# Shaping a minibinder against a thiol peroxidase

The starting design is a 63-residue minibinder whose two helices, joined by a loop, lie against a thiol peroxidase from Mycoplasmatota.

Target sequence: MQVLFKNKLTNLLGTELKVGDKFPDFKAVDNNLEDFDSKTIKGQRRLIFSIPSIDTGVCEMETTKFFHYFESKENPVVVISQDLPFALKRWCATKESEKVKTLSEFRHHDFANKTGTMLEGIGLLARACFVVDADDTILHVEYCANTHDEPNYKEIFKFFE

Starting binder: SREERHARFRERMRRWGERYIENIEKHPEDVAFYEGMSVEEKKAPFRARFERFMADIDEIDAR

The predicted pose of the binder on its target:
């Protein structure tokens, strides 16, 4: 699968996921450099999304909007990127929300390989969203065709109303 | 109060948006996703997205 990155068609590396697939278990790193295991968020309908980097305006707006929408909801929400945990920790410190959960895979590409989100030759993740049900069934998936375009928020939010 | 928290959050995001536009003006080479555009061509799409973002925040908090 290809997406636009900086207006150039770019291959996504890893296994593309589709509606009806089981969302894979994955490992990442939290803001304290400790291992995060995706099994800890299983058992509920949840939003898992990837971004190129929290340091960009589109990623900032996307991530802020998702965590703001979910502030009053019990559903787990996590964002994952190639950002260093230090950068994600600084970003989280600017928020007045305990809902914010930022994950890094700077050391490994486990998430990217299992979800087909690695931008080939770039080393950043595509902008993608996965609505995953309590039994790990993917209910909605979006790989943004242009990495600087926002996901379809209304279609995603329908699954959490 | 919930209204006071919303107002503080909204003002914080407004200031963030203003600072982002200032950065485009001062360091246009640092805005990677708009590479190859003029300063005004970089600012306009950001302003449109930011205005929509602020409207969406208001809609979320009205519920």
């Amino acid at each position: 699968m290809q997406v636009l990155f900086k207006n150039k068609l770019t291959n996504l590396l890893g296994t593309e996921l589709k509606v009806g697939d089981k969302f894979p278990d994955f490992k990442a790193v939290d803001n304290n450099l400790e291992d995060f295991d995706s099994k800890t968020i299983k058992g509920q309908r949840r939003l898992i999304f990837s971004i190129p980097s929290i340091d960009t305006g589109v990623c900032e707006m996307e991530t802020t909007k998702f965590f703001h929408y979910f502030e009053s909801k019990e559903n787990p929400v996590v964002v994952i990127s190639q950002d260093l945990p230090f950068a994600l920790k600084r970003w989280c410190a600017t928020k007045e929300s305990e809902k914010v959960k930022t994950l890094s895979e700077f050391r490994h590409h486990d998430f990217a390989n299992k979800t087909g989100t690695m931008l080939e030759g770039i080393g950043l993740l595509a902008r993608a969203c996965f609505v995953v049900d309590a039994d790990d069934t993917i209910l909605h998936v979006e790989y943004c065709a242009n990495t600087h375009d926002e996901p379809n928020y209304k279609e995603i939010f329908k699954f959490f109303e | 109060s919930r209204e006071e928290r919303h107002a503080r959050f909204r003002e914080r995001m407004r200031r963030w948006g203003e600072r982002y536009i200032e950065n485009i003006e001062k360091h246009p080479e640092d805005v990677a996703f708009y590479e190859g555009m003029s300063v005004e061509e970089k600012k306009a799409p950001f302003r449109a997205r930011f205005e929509r973002f602020m409207a969406d925040i208001d809609e979320i908090d009205a519920r």

The binder's Trp16, Phe46, Arg49, Phe50 and Phe53 gather around the target's Met61. Along the same target helix, Thr64, Lys65 and His68 make further contacts, while the binder's loop reaches the target's Lys6 and His148. All structures and binding changes here are computational predictions, not laboratory observations.

Each design edits the baseline, the best binder so far, and only improvements are carried forward.

## 1. F9K and R49Y

Binder Phe9 rests against the target's Thr64 and His68, while binder Arg49 touches Val58 and Met61, hydrogen-bonds to the His148 backbone and pairs with Glu150. What happens when both change?

The pair is predicted to destabilize the complex greatly. No reliable pose emerges, and neither edit can be blamed individually.

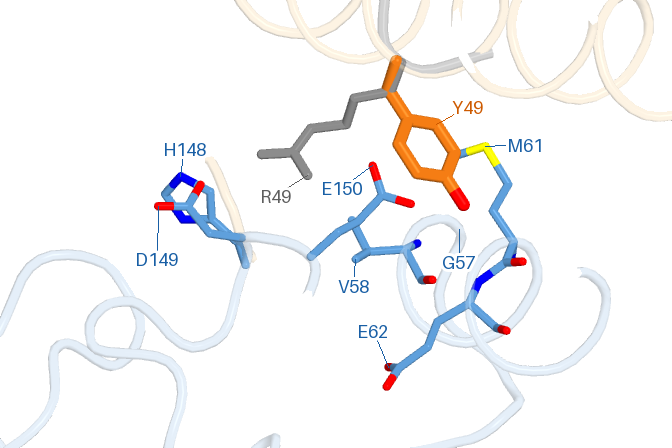
R49Y overlaid on the earlier pose near target Val58, Met61, His148 and Glu150, with the old side chain gray, the new orange and target residues blue. Each close-up shows one of several predicted models, with close polar atoms joined by dashes; the discussion ignores those that don't recur across predictions.

## 2. E29F

Glu29, in the binder's loop, has no lasting target contact. What does phenylalanine do here?

E29F is predicted to stabilize the complex greatly and joins the baseline. The ring settles against the target's Phe5 and Thr56, and binder Asp30 gains a hydrogen bond to the target's Gly57 backbone. Burying nonpolar surface probably helps anchor the loop.

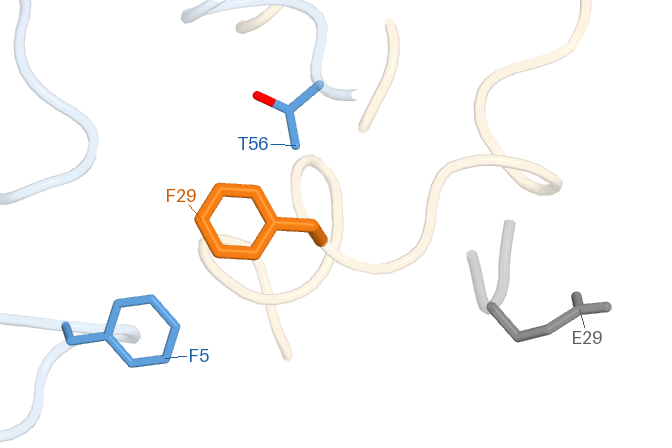
E29F beside target Phe5 and Thr56.

## 3. F9W and E59I

Binder Phe9 lies on the target's Thr64 and His68, whereas Glu59 makes no steady contact. How do a larger ring and an isoleucine fare?

A large predicted destabilization follows, with no trustworthy pose. Tryptophan may be too bulky, though E59I could also be responsible.

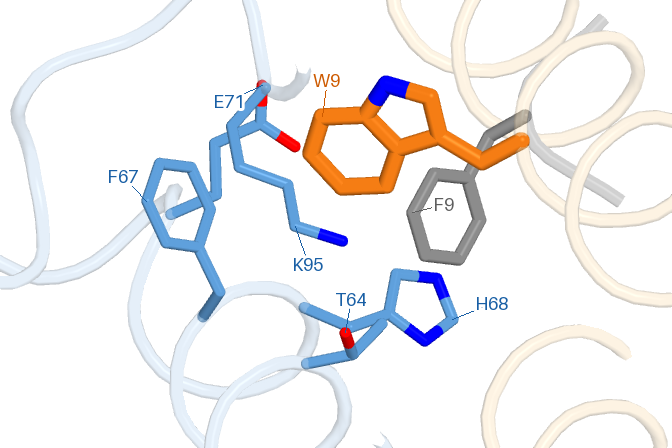
F9W near target Thr64, Phe67 and His68.

## 4. F9L

What if only binder Phe9 changes, trading its ring on the target's Thr64 and His68 for leucine?

Predicted stability is essentially unchanged, so the baseline stands. Leucine meets the target's Phe67 and Lys95 instead, apparently exchanging one patch for a comparable one.

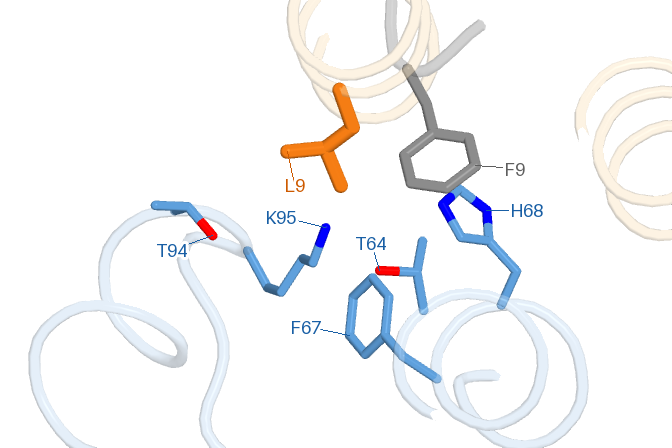
F9L among target Thr64, Phe67, His68 and Lys95.

## 5. F9I and F53Y

Binder Phe9 touches the target's Thr64 and His68, and binder Phe53 covers Met61, Thr64 and Lys65. What do isoleucine and tyrosine bring?

Together they are predicted to destabilize the complex. Ile9 reaches the target's Phe67, His68 and Lys95, while Tyr53 loses Thr64. The binder's Asp30 also loses its hydrogen bond. These losses may outweigh the gains, but the edits cannot be separated.

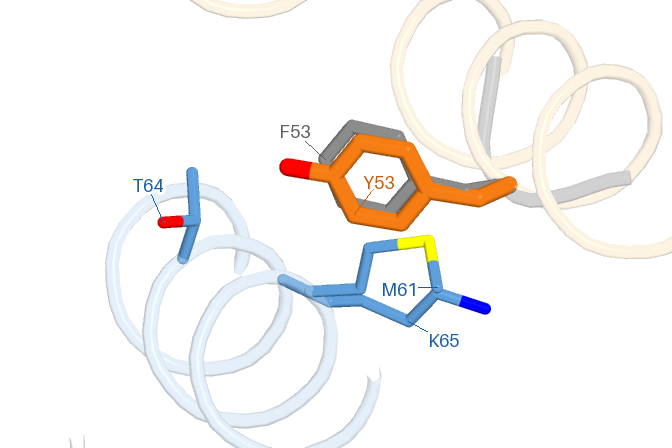
F53Y beside target Met61, Thr64 and Lys65.

## 6. D56N

Binder Asp56 forms a salt bridge with the target's Lys65. Does its charge matter when its shape is kept?

The model predicts that D56N strongly destabilizes the complex. Asparagine only grazes Lys65, and binder Arg49 slips off the target's Val58 and Met61. The charge pair probably helps seat the second helix.

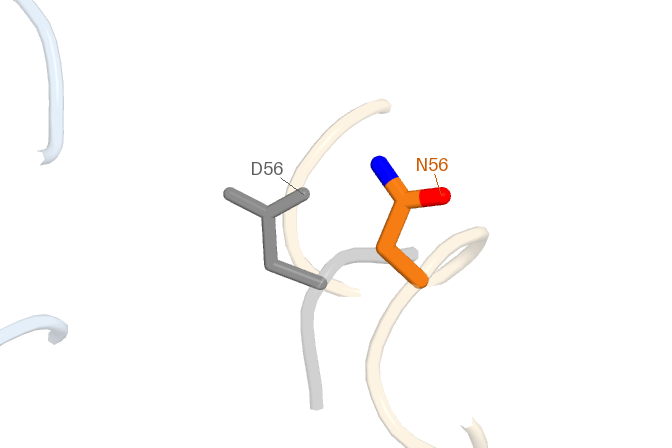
D56N, with no target residue near enough to be drawn.

## 7. Y34Q and R49L

Binder Tyr34 leans on the target's His148, and binder Arg49 engages Val58, Met61, His148 and Glu150. What follows from changing both?

The complex is predicted to be about as stable as before. Gln34 has no steady contact, and Leu49 merely brushes the target's Val58, Met61 and Glu150. The lost interactions may be worth less than they look, since exposed polar groups compete with water.

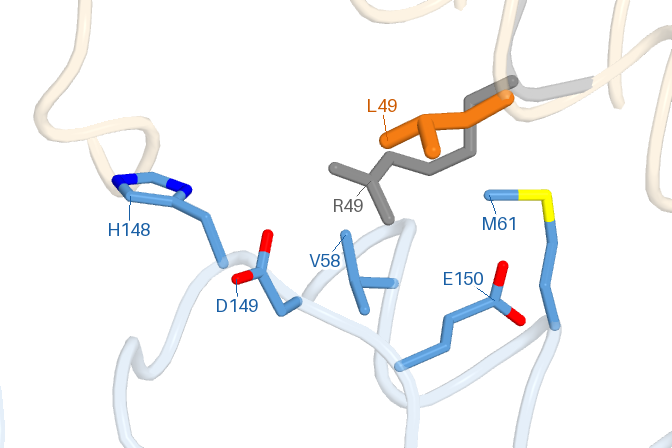
R49L near target Val58, Met61 and Glu150.

## 8. I57W

Binder Ile57 sits against the target's His68. How does tryptophan compare?

It is predicted to destabilize the complex severely. Trp57 touches the target's Thr64 as well as His68, but binder Phe9 loses Thr64, suggesting that the large ring crowds its neighbor.

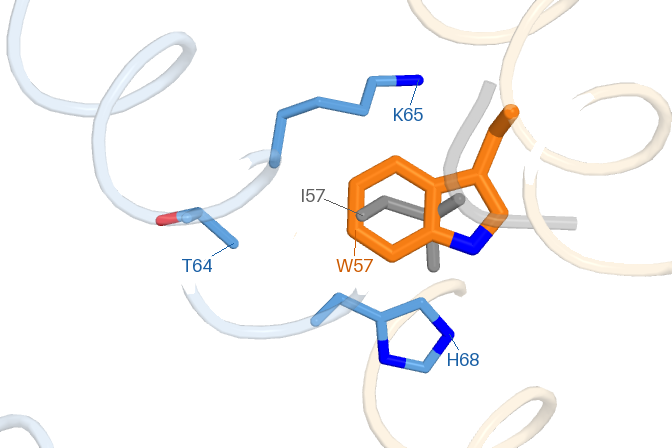
I57W beside target Thr64, Lys65 and His68.

## 9. R12M and D30Q

Binder Arg12 lightly touches the target's Thr94 and Glu96, and binder Asp30 hydrogen-bonds to the Gly57 backbone. What if both become uncharged?

Destabilization is the predicted result. Met12 skims the target's Thr94, and Gln30 makes only faint contact with Gly57, Val58 and His148. The missing hydrogen bond is a plausible cause, although R12M may contribute.

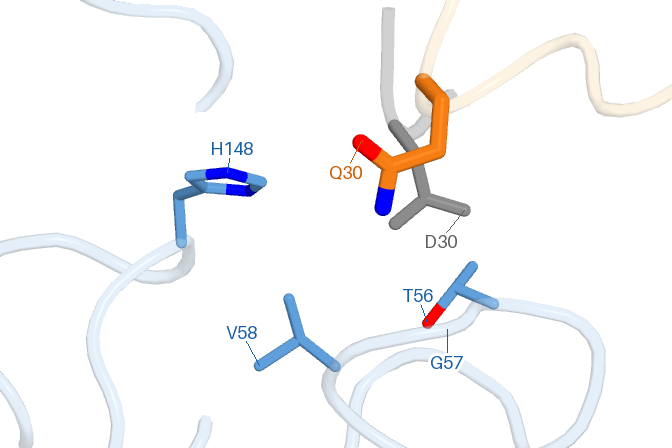
D30Q near target Gly57, Val58 and His148.

## 10. Y20R and F33N

Binder Tyr20 touches the target's Gly57 and hydrogen-bonds to its backbone, while binder Phe33 lies against Lys6 and His148. What comes of replacing both rings?

These edits are predicted to stabilize the complex, and both enter the baseline. Arg20 hydrogen-bonds to the target's Asp55 backbone, and Asn33 to its Asn7. Polar partners may suit these target loops, though binder Phe29 loses its Phe5 and Thr56 contacts, and neither edit can claim the gain alone.

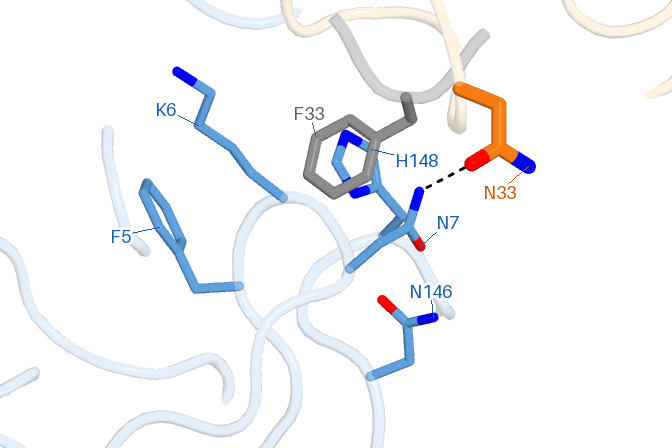
F33N near target Lys6, Asn7 and His148.

## 11. D30L

Can leucine stand in for binder Asp30, which hydrogen-bonds to the target's Gly57 backbone?

D30L is predicted to destabilize the complex sharply. Leucine scarcely reaches the target's Thr56, Gly57 and His148, and binder Arg20 loses its bond to Asp55. As with glutamine, the likely problem is losing a short, well-placed hydrogen-bond acceptor.

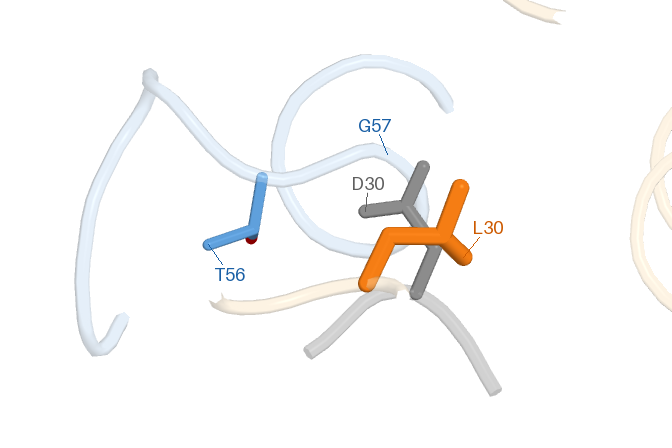
D30L beside target Thr56 and Gly57.

## 12. K26F and F53T

Binder Lys26 has no steady contact, while Phe53 spans the target's Met61, Thr64 and Lys65. What does adding one ring and removing another do?

The prediction is a much less stable complex. Phe26 finds no partner, and Thr53 keeps the target's Met61 and Lys65 but loses Thr64. Either edit could carry the cost.

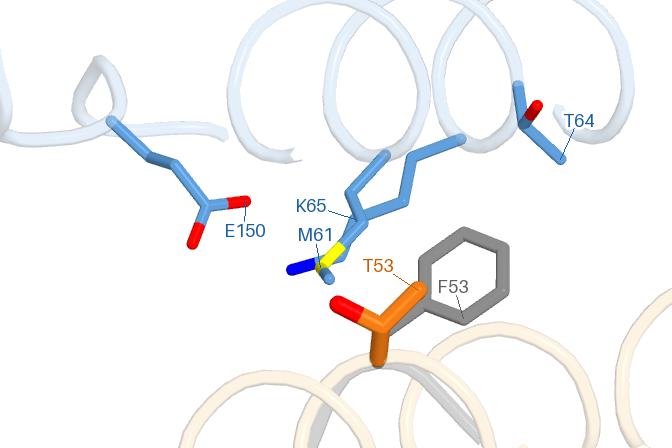
F53T beside target Met61, Thr64 and Lys65.

## 13. H27S and F53T

Binder His27 also lacks a steady contact. What if serine here accompanies threonine in place of Phe53, the ring on the target's Met61, Thr64 and Lys65?

This pairing is predicted to destabilize the complex heavily. Ser27 stays unengaged and Thr53 again loses the target's Thr64, although binder Phe29 gains contacts with Phe5, Pro52 and Thr56. The contacts do not explain so large a drop.

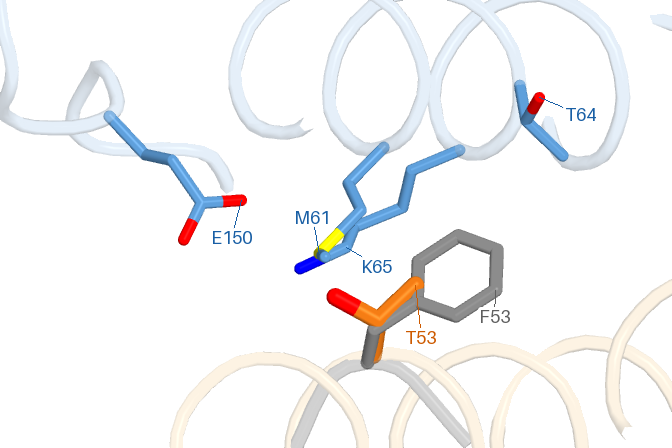
F53T near target Met61, Thr64, Lys65 and Glu150.

## 14. E25D and F53T

Binder Glu25 holds no target residue steadily, unlike Phe53 on Met61, Thr64 and Lys65. How does shortening both play out?

The complex is predicted to lose stability. Asp25 remains free and Thr53 touches only the target's Met61. A new salt bridge from binder Arg5 to target Glu71 apparently fails to compensate.

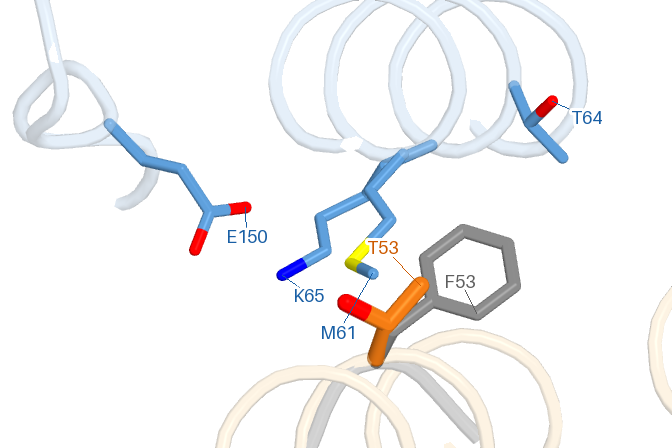
F53T with target Met61, Thr64 and Lys65.

## 15. W16K

Binder Trp16 lies across the target's Gly57, Glu60 and Met61 and hydrogen-bonds to Glu60. Could lysine, opposite in charge to that glutamate, serve instead?

W16K is predicted to destabilize the complex drastically, leaving no dependable pose. A flexible charged chain probably cannot replace a broad ring over the surface that glycine leaves open.

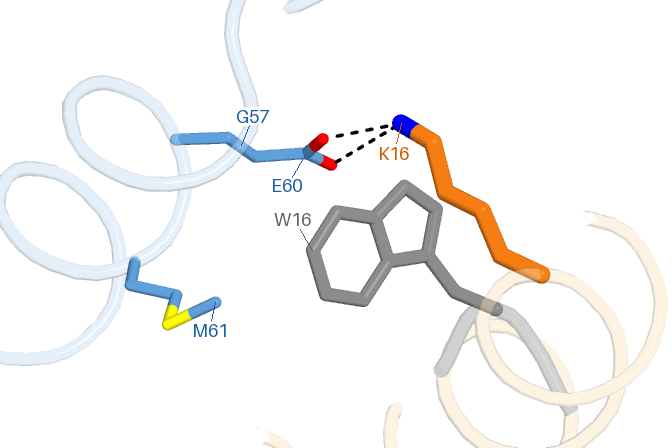
W16K near target Gly57, Glu60 and Met61.

## 16. F9L and F53T

Binder Phe9 contacts the target's Thr64 and His68, and binder Phe53 contacts Met61, Thr64 and Lys65. What happens when both shrink?

The combination is predicted to stabilize the complex and becomes the baseline. Leu9 meets the target's Phe67 and Lys95, Thr53 keeps Met61, and binder Arg5 pairs with target Glu71. F9L alone was neutral on an earlier baseline, and F53T fared poorly with other partners. Perhaps removing both rings lets the helices settle together.

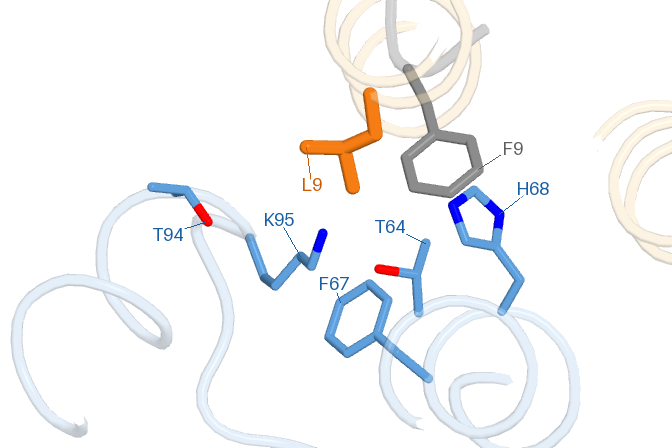
F9L near target Phe67, His68 and Lys95.

## 17. E35M

Binder Glu35 now touches and hydrogen-bonds to the target's Asn7. What does methionine offer?

A large destabilization is predicted. Met35 lies against the target's Lys6 and His148, while binder Phe29 loses Phe5 and Lys6, and binder Arg20 loses its bond to Asp55. Glutamate's hydrogen bond likely helps position the whole loop.

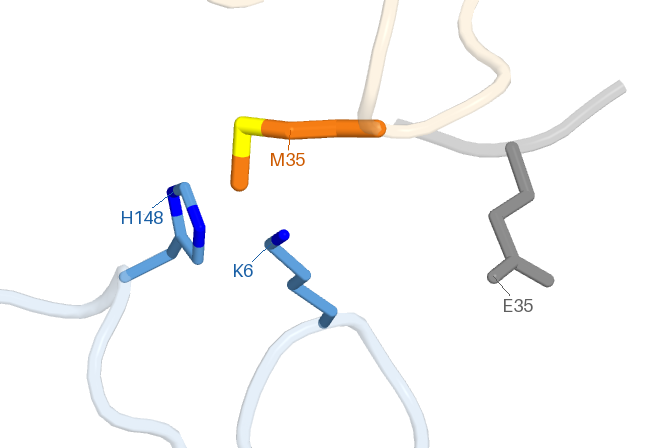
E35M beside target Lys6 and His148.

## What this target wants

Design 16 is the best overall, carrying F9L, Y20R, E29F, F33N and F53T. Its modelled interface is confident, and its complex is predicted to be far more stable than the starting one.

Final binder: SREERHARLRERMRRWGERRIENIEKHPFDVANYEGMSVEEKKAPFRARFERTMADIDEIDAR

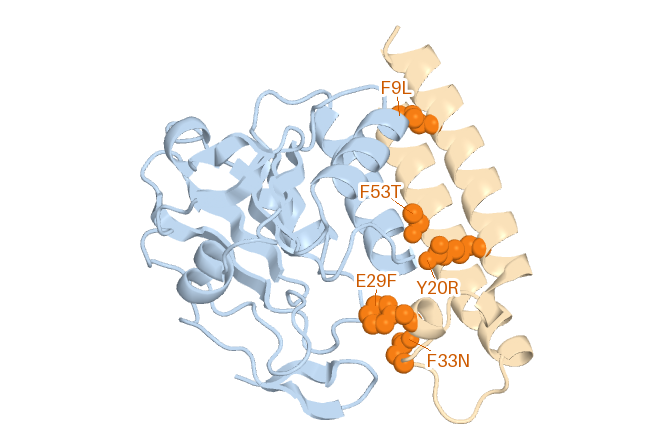
The final complex, with the target pale blue, the binder pale orange and the changed side chains as orange spheres.

The predictions favor nonpolar cover around the target's Met61, notably the broad ring of binder Trp16, and an aromatic at binder position 29, near the target's Phe5 and Thr56. Along the target helix, they favor a negative charge at binder position 56 facing Lys65 and a modest hydrophobe at 57 against His68. Leu9 and Thr53 are favored as a pair.

Against the target's loops, the model prefers hydrogen-bonding side chains: binder Asp30 for the Gly57 backbone, Glu35 for Asn7, and Arg20 with Asn33 for Asp55 and Asn7. Binder Arg49 appears more negotiable despite its many contacts.

The predictions argue against lysine at binder position 16, tryptophan at 57, removing the charge at 56, and hydrophobic replacements at 30 or 35.